Q: What surface does this minibinder cover on its target, a DNA methylase from Micrococcales?

Target sequence: MGDDPTDETEKTMANTTAEDLGLDPASGAADQLYGWFLASLLFGRPVQQSVAAATWRVLLKHGLTSPGRFADYDREGLRALLDEGHYARIDYVMTDELHAVMASVKREHGSVSELVKHATSRADLRATLLDWKGIGPKTTDIFLGEIPDRVIGSAVS

Starting binder: NKNEAYLYFRFAMLLNKLKEAMEKKGISPEEADKFDERFEELFKKGEYEKALEILREMRELIRKLQ

The two are predicted to dock like this:
């Protein structure tokens, strides 16, 4: 039984920042935005921070460095990577959510950078994120909390 | 530490690019495993300056394969 809708913000990810992972999404660099998006998905669930960070590293090491790369792994293959990071109790649920979210990013926007930079506003970006299965208010707050207004929609102006 | 996490993130991105470059040239991507092993050993030991040298080697090899 995977962990269901735990959304206690102060208990799970309130203290994890992009800086803690050595990331700078405020720069607007595409790889920084992607790395932080992937991290936000993992840290948005009620798991130990060490487990989320280890899993983040496992996924990146195995070539999951853009949304389209998630199609390289079938369900069991991606689940096995989550298991390597000890993301075990919710590994099938997270597997399915990662596949769905990353497919949506790829199909609808091409990249996380394009998603962010072509959004019309912070409110629109937030609404877009919340419409995806597997992204709730906690994950959305983690992600958007590190992205300044000057980066959001920057390709539109 | 933040610099250590950033170093690891850069390594992961570069390793993937190297494996892609090798595959395009018909080279087994397993040839990149030596960089993985060397980097992981140095990173675990805290030898971050030497680990950065691994990144430079990888970038140079990618450039030659392009």
């Amino acid at each position: 039984m995977g962990d269901d809708p735990t959304d206690e913000t102060e208990k799970t990810m309130a203290n994890t920042t992009a800086e803690d992972l050595g990331l700078d999404p405020a720069s607007g660099a595409a790889d920084q935005l992607y790395g932080w998006f992937l991290a936000s998905l993992l840290f948005g669930r009620p798991v130990q921070q060490s487990v989320a960070a280890a899993t983040w590293r496992v996924l990146l090491k195995h070539g999951l460095t853009s949304p389209g790369r998630f199609a390289d792994y079938d369900r069991e293959g991606l689940r096995a990577l989550l298991d390597e990071g000890h993301y075990a109790r919710i590994d099938y649920v997270m597997t399915d959510e990662l596949h769905a979210v990353m497919a949506s990013v790829k199909r609808e926007h091409g990249s996380v950078s394009e998603l962010v930079k072509h959004a019309t506003s912070r409110a629109d970006l937030r609404a877009t994120l919340l419409d995806w299965k597997g992204i709730g208010p906690k994950t959305t707050d983690i992600f958007l909390g590190e992205i300044p207004d000057r980066v959001i929609g920057s390709a539109v102006s | 530490n933040k610099n250590e996490a950033y170093l690891y993130f850069r390594f992961a991105m570069l390793l993937n690019k190297l494996k892609e470059a090798m595959e395009k040239k018909g080279i087994s991507p397993e040839e990149a495993d030596k960089f993985d092993e060397r980097f992981e050993e140095l990173f675990k030991k805290g030898e971050y300056e030497k680990a950065l040298e691994i990144l430079r080697e990888m970038r140079e090899l990618i450039r030659k394969l392009q």

A: A mostly helical patch, where the target's hydrophobic Leu23, Trp56 and Leu60 lie among charged residues such as Asp31, Arg57 and Lys61. All structures and outcomes here are computed, so experiments might show otherwise. Each variant is compared with the reference, the best design so far.

Q: Do A12L and D33E weaken or strengthen the grip? Binder Ala12 touches target Leu60, while binder Asp33 has no steady partner.

A: They greatly strengthen the predicted grip, and this becomes the reference. Leu12 reaches target Arg57, Leu60 and Lys61, and binder Asn16 trades its hydrogen bond to target Thr65 for backbone bonds. Leucine plausibly fills spare room while Glu33 stays off the interface, though neither mutation is tested alone.

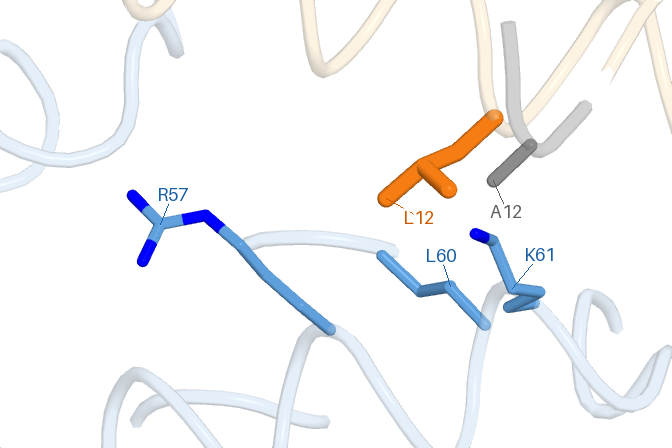
A12L, with the old side chain gray, the new one orange, and target Arg57, Leu60 and Lys61 blue. In every panel, a dashed line is a polar contact in that particular model; the discussion ignores those that don't recur across predictions.

Q: What do F9L and L15D do to binding? Binder Phe9 sits against target Leu23, Asp31, Trp56 and Leu60, and binder Leu15 against target Lys61.

A: They sharply weaken predicted binding. No reliable pose emerges, so lost hydrophobic packing is only a possible explanation.

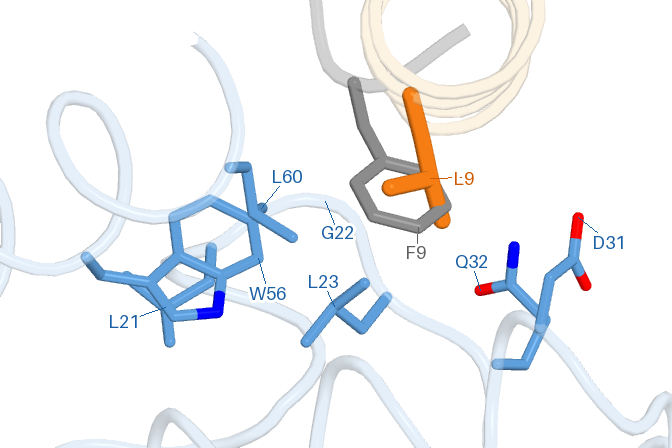
F9L near target Leu23, Asp31, Trp56 and Leu60.

Q: How does N16T affect the bound state? Binder Asn16 hydrogen-bonds to the target backbone at Leu60 and Gly63 and touches Thr65.

A: The modelled complex is strongly destabilised. Threonine keeps only the Leu60 hydrogen bond, perhaps through shorter reach, and binder Lys2 loses its salt bridge to target Glu19.

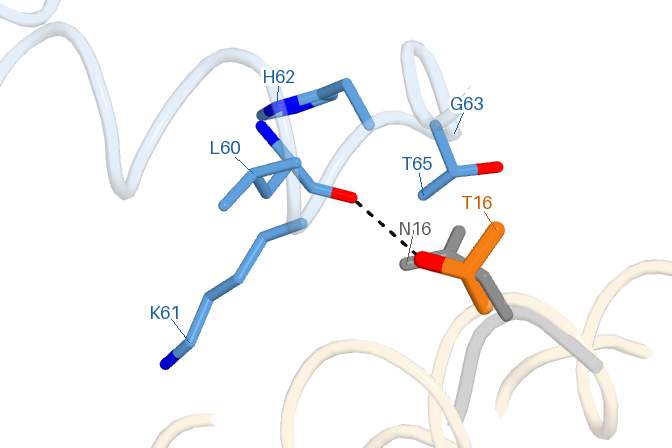
N16T beside target Leu60, Gly63 and Thr65.

Q: Will D36E and E40Q let the binder engage more strongly? Both original residues, on its second helix, form salt bridges with target Lys61.

A: No, much less strongly, by prediction. Glu36 keeps its bridge, but neutral Gln40 has no lasting contact, suggesting that the lost charge matters.

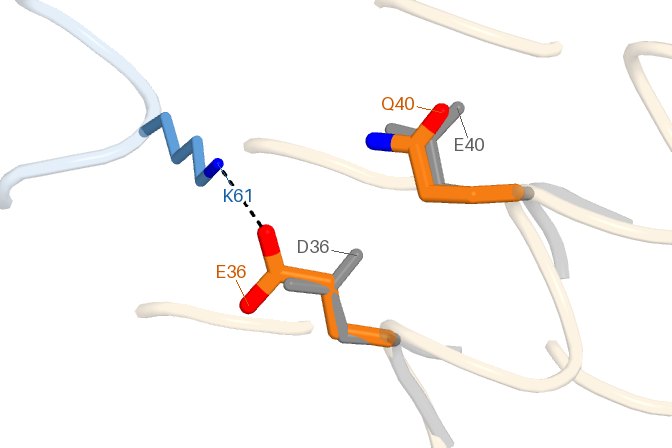
D36E and E40Q beside target Lys61.

Q: Does F11L reduce affinity? Binder Phe11 only grazes target Lys61.

A: Yes, predicted affinity falls steeply, and the binder's placement becomes uncertain. So slight a contact does not explain this; the ring may support the binder's own fold.

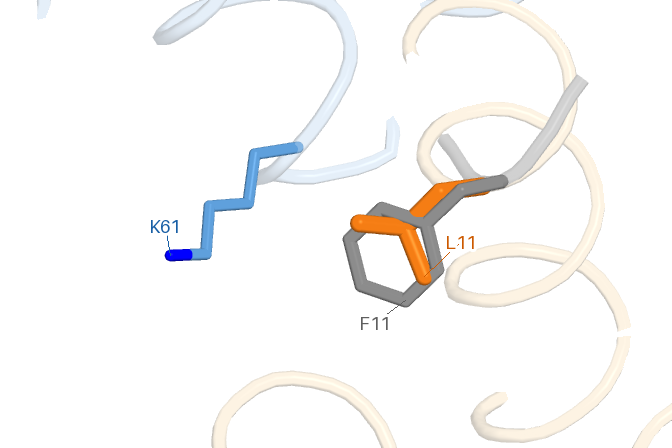
F11L near target Lys61.

Q: What is your best estimate for Y6K: is binding strengthened, weakened or preserved? Binder Tyr6 rests on Gly22, in a target loop.

A: Strengthened, by this estimate, so Y6K joins the reference. Lys6 still meets Gly22, and binder Phe9 regains a starting contact with target Gly35. A positive charge may suit this acidic stretch of the target, though Lys6 forms no salt bridge.

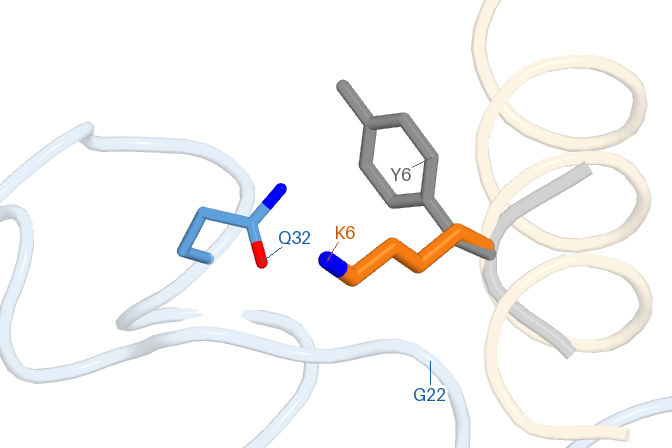
Y6K near target Gly22 and Gln32.

Q: Do F11L and E40W loosen or tighten the grip? Binder Phe11 brushes target Lys61, with which binder Glu40 pairs.

A: They loosen the predicted grip considerably. Leu11 has no steady contact, and Trp40 hardly reaches Lys61. Binder Asp36 also loses its bridge to that lysine, and a new bridge from binder Lys17 to target Asp31 apparently cannot offset the losses.

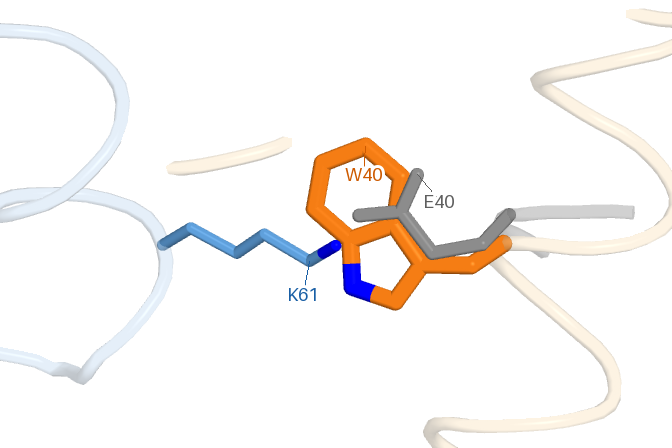
E40W near target Lys61, with the old binder overlaid on the new pose.

Q: What does E40F alone do to binding, replacing that same partner of target Lys61?

A: It weakens predicted binding greatly. Phe40 finds no stable contact, supporting the inference that this position needs a negative charge.

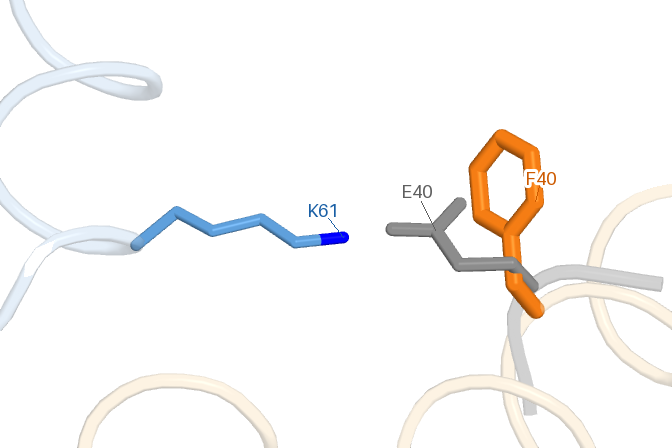
E40F near target Lys61.

Q: How would you characterise the impact of E23P on the bound state? Binder Glu23 forms a salt bridge with target Arg69.

A: Its predicted stability is essentially unaltered. Pro23 loses the bridge, and binder Phe9 slips off target Gly35, so both contacts seem dispensable. Proline often disrupts helices but appears tolerated here.

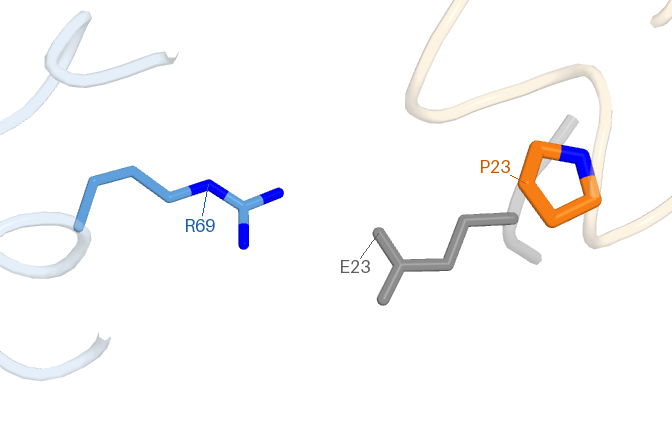
E23P near target Arg69.

Q: Will F9I and N16S make the binder engage more strongly? Binder Phe9 occupies the patch around target Trp56, and binder Asn16 bonds to the target backbone.

A: No, far less strongly in the model. Ile9 touches target Gly22, Trp56 and Leu60 but loses Leu23, Asp31 and Gly35. Ser16 bonds to target Thr65 instead of the backbone. Either smaller side chain could be responsible.

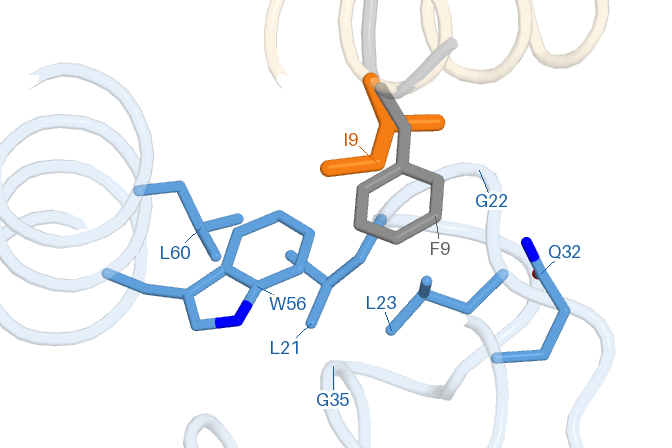
F9I among target Gly22, Leu23, Trp56 and Leu60.

Q: Do F9A and F11H reduce affinity? They replace the binder's rings against target Trp56 and near target Lys61, respectively.

A: Yes, computed affinity drops a long way. Ala9 reaches only target Gly22, His11 has no steady partner, and binder Met13 leaves target Thr65. Alanine probably leaves the hydrophobic patch uncovered.

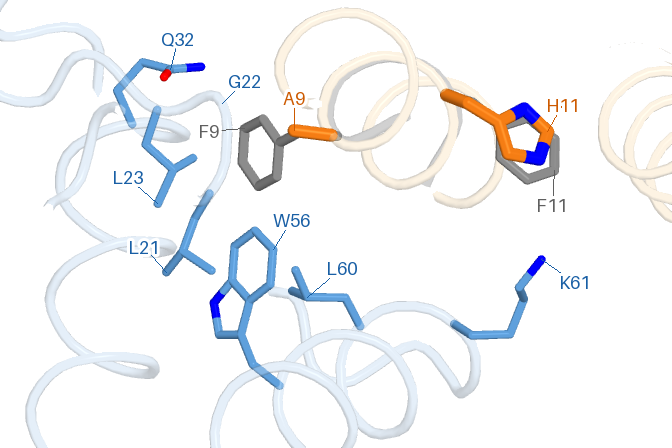
F9A and F11H with target Gly22, Trp56, Leu60 and Lys61.

Q: Would you estimate that N16T with K19R strengthens, weakens or preserves binding? Binder Asn16 bonds to target Leu60 and Gly63, while binder Lys19 skims target Lys61.

A: Strengthens, by this estimate, and both enter the reference. Thr16 rests against target Gly63 and Thr65, and Arg19 hydrogen-bonds to the backbone of Lys61. Since N16T alone fares badly, arginine's bond probably compensates, although that earlier variant also lacks Y6K.

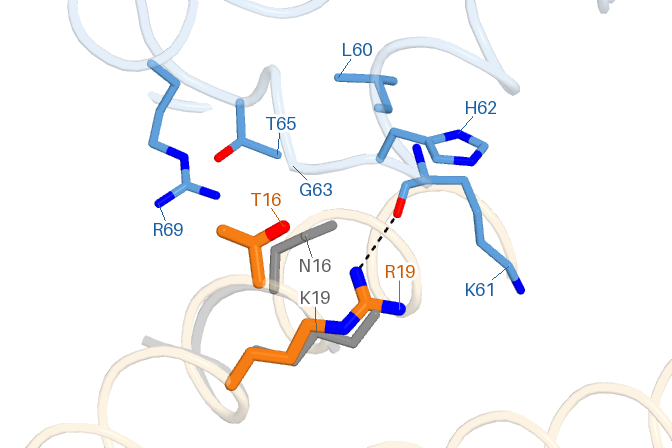
N16T and K19R beside target Lys61, Gly63 and Thr65.

Q: Do F9H and L12F weaken or strengthen the grip? Binder Phe9 and Leu12 both lean on target Leu60 and its neighbours.

A: They weaken the predicted grip severely. Phe12 keeps leucine's partners, but His9 loses target Gly35 and Leu60. A smaller, more polar ring may suit this patch poorly, though crowding by Phe12 could contribute.

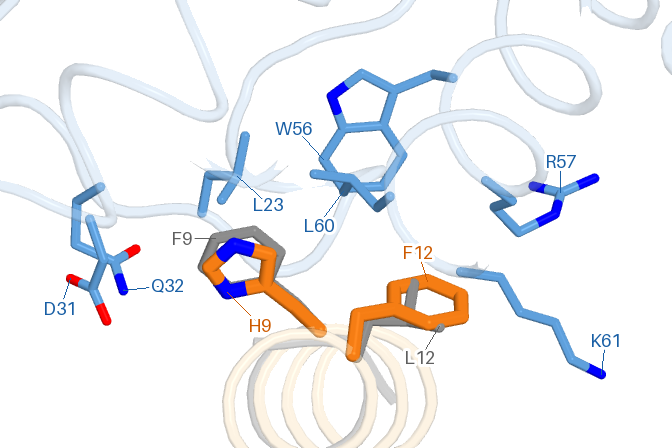
F9H and L12F with target Trp56, Arg57, Leu60 and Lys61.

Q: What does N3L do to binding? Binder Asn3 has no regular contact with the target.

A: Nothing notable; predicted binding holds steady, and the reference keeps Asn3. Leu3 also stays clear of the target, which probably explains it.

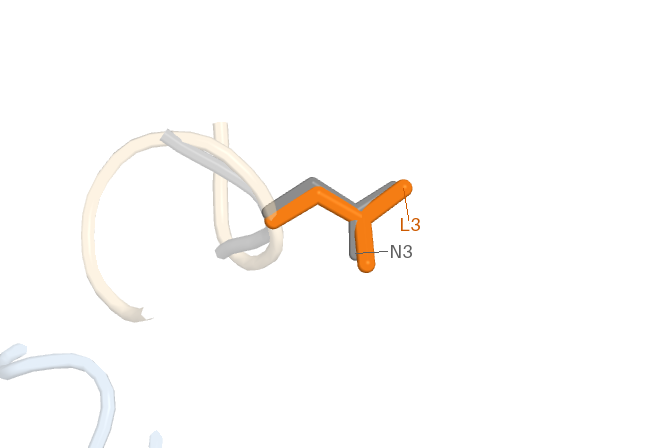
N3L, with no target residue close enough to draw.

Q: How do L12G and R19V affect the bound state? Binder Leu12 covers target Arg57, Leu60 and Lys61, and binder Arg19 bonds to that lysine's backbone.

A: The modelled complex is heavily destabilised, with no dependable pose to inspect. Glycine presumably sacrifices packing and helix stability, and valine's side chain cannot donate a hydrogen bond.

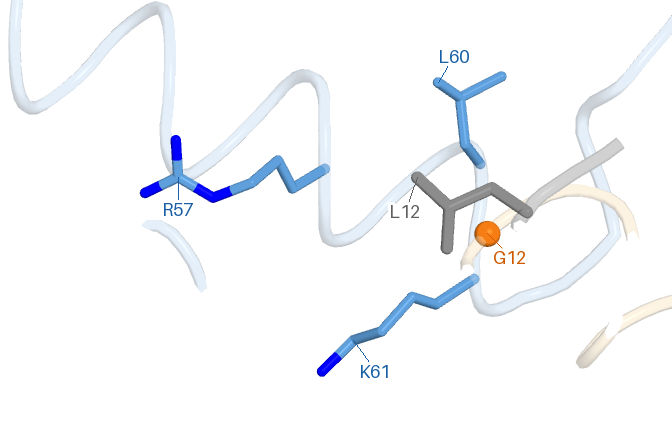
L12G beside target Arg57, Leu60 and Lys61.

Q: Will F9Y and L15E give stronger engagement? Binder Phe9 lies against target Asp31, Gly35 and the hydrophobic patch, while binder Leu15 just brushes target Lys61.

A: No, much weaker engagement is predicted. Tyr9 keeps its packing and adds backbone hydrogen bonds to Asp31 and Gly35, while Glu15 has no steady partner. However, binder Arg19 and Asp36 lose their bonds to Lys61, and binder Leu12 leaves target Arg57. Burying a hydroxyl or adding a charge might unsettle the fit.

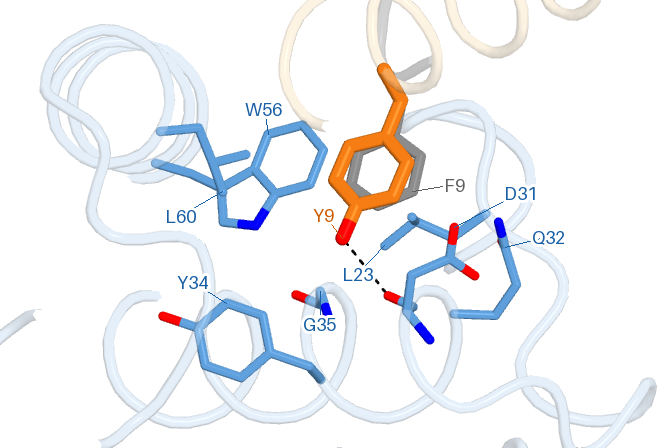
F9Y among target Asp31, Gly35, Trp56 and Leu60.

Q: Does Y8E reduce affinity? Binder Tyr8 lies against target Arg57.

A: Yes, expected affinity falls sharply. Glu8 forms a salt bridge with Arg57, and binder Thr16 bonds to target Leu60, but binder Arg19 and Asp36 lose their bonds to target Lys61. The gains seem too small to replace those bonds and the ring's packing.

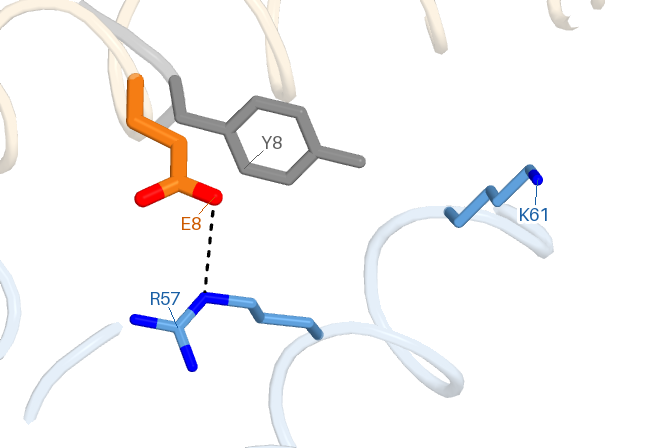
Y8E near target Arg57 and Lys61.

Q: Which design is best overall?

A: The one carrying Y6K, A12L, N16T, K19R and D33E, with a confidently modelled interface and far better predicted binding than the start.

Final binder: NKNEAKLYFRFLMLLTKLREAMEKKGISPEEAEKFDERFEELFKKGEYEKALEILREMRELIRKLQ

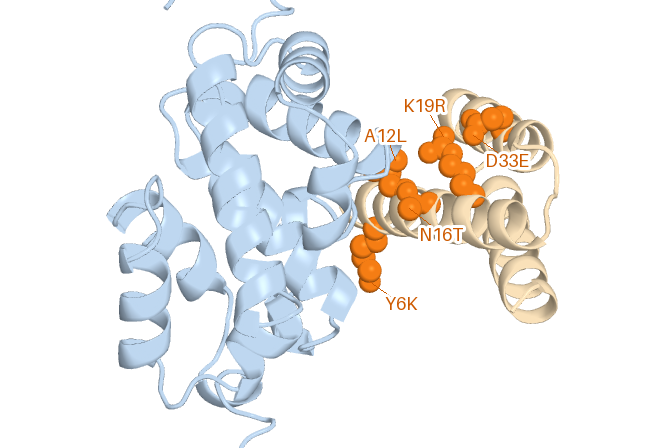
The final complex, with the target pale blue, the binder pale orange and the changed side chains as orange spheres.

Q: What does this target want from a binder?

A: The predictions favor a hydrophobic centre on the binder's first helix: Phe9 against target Leu23, Trp56 and Leu60, Leu12 beside it, and Tyr8 against target Arg57. Around target Lys61, they favor the binder's acidic Asp36 and Glu40, with Arg19 reaching the backbone. They also prefer binder Lys6 to tyrosine, while Thr16 fares well only alongside Arg19 and Lys6. Binder positions 3 and 23 tolerate the mutations tried.

The predictions argue against removing the charge at binder position 40 or replacing binder Tyr8, Phe9 or Phe11, although every Phe9 mutation comes with a second change. A new hydrogen bond or salt bridge need not help when existing contacts give way.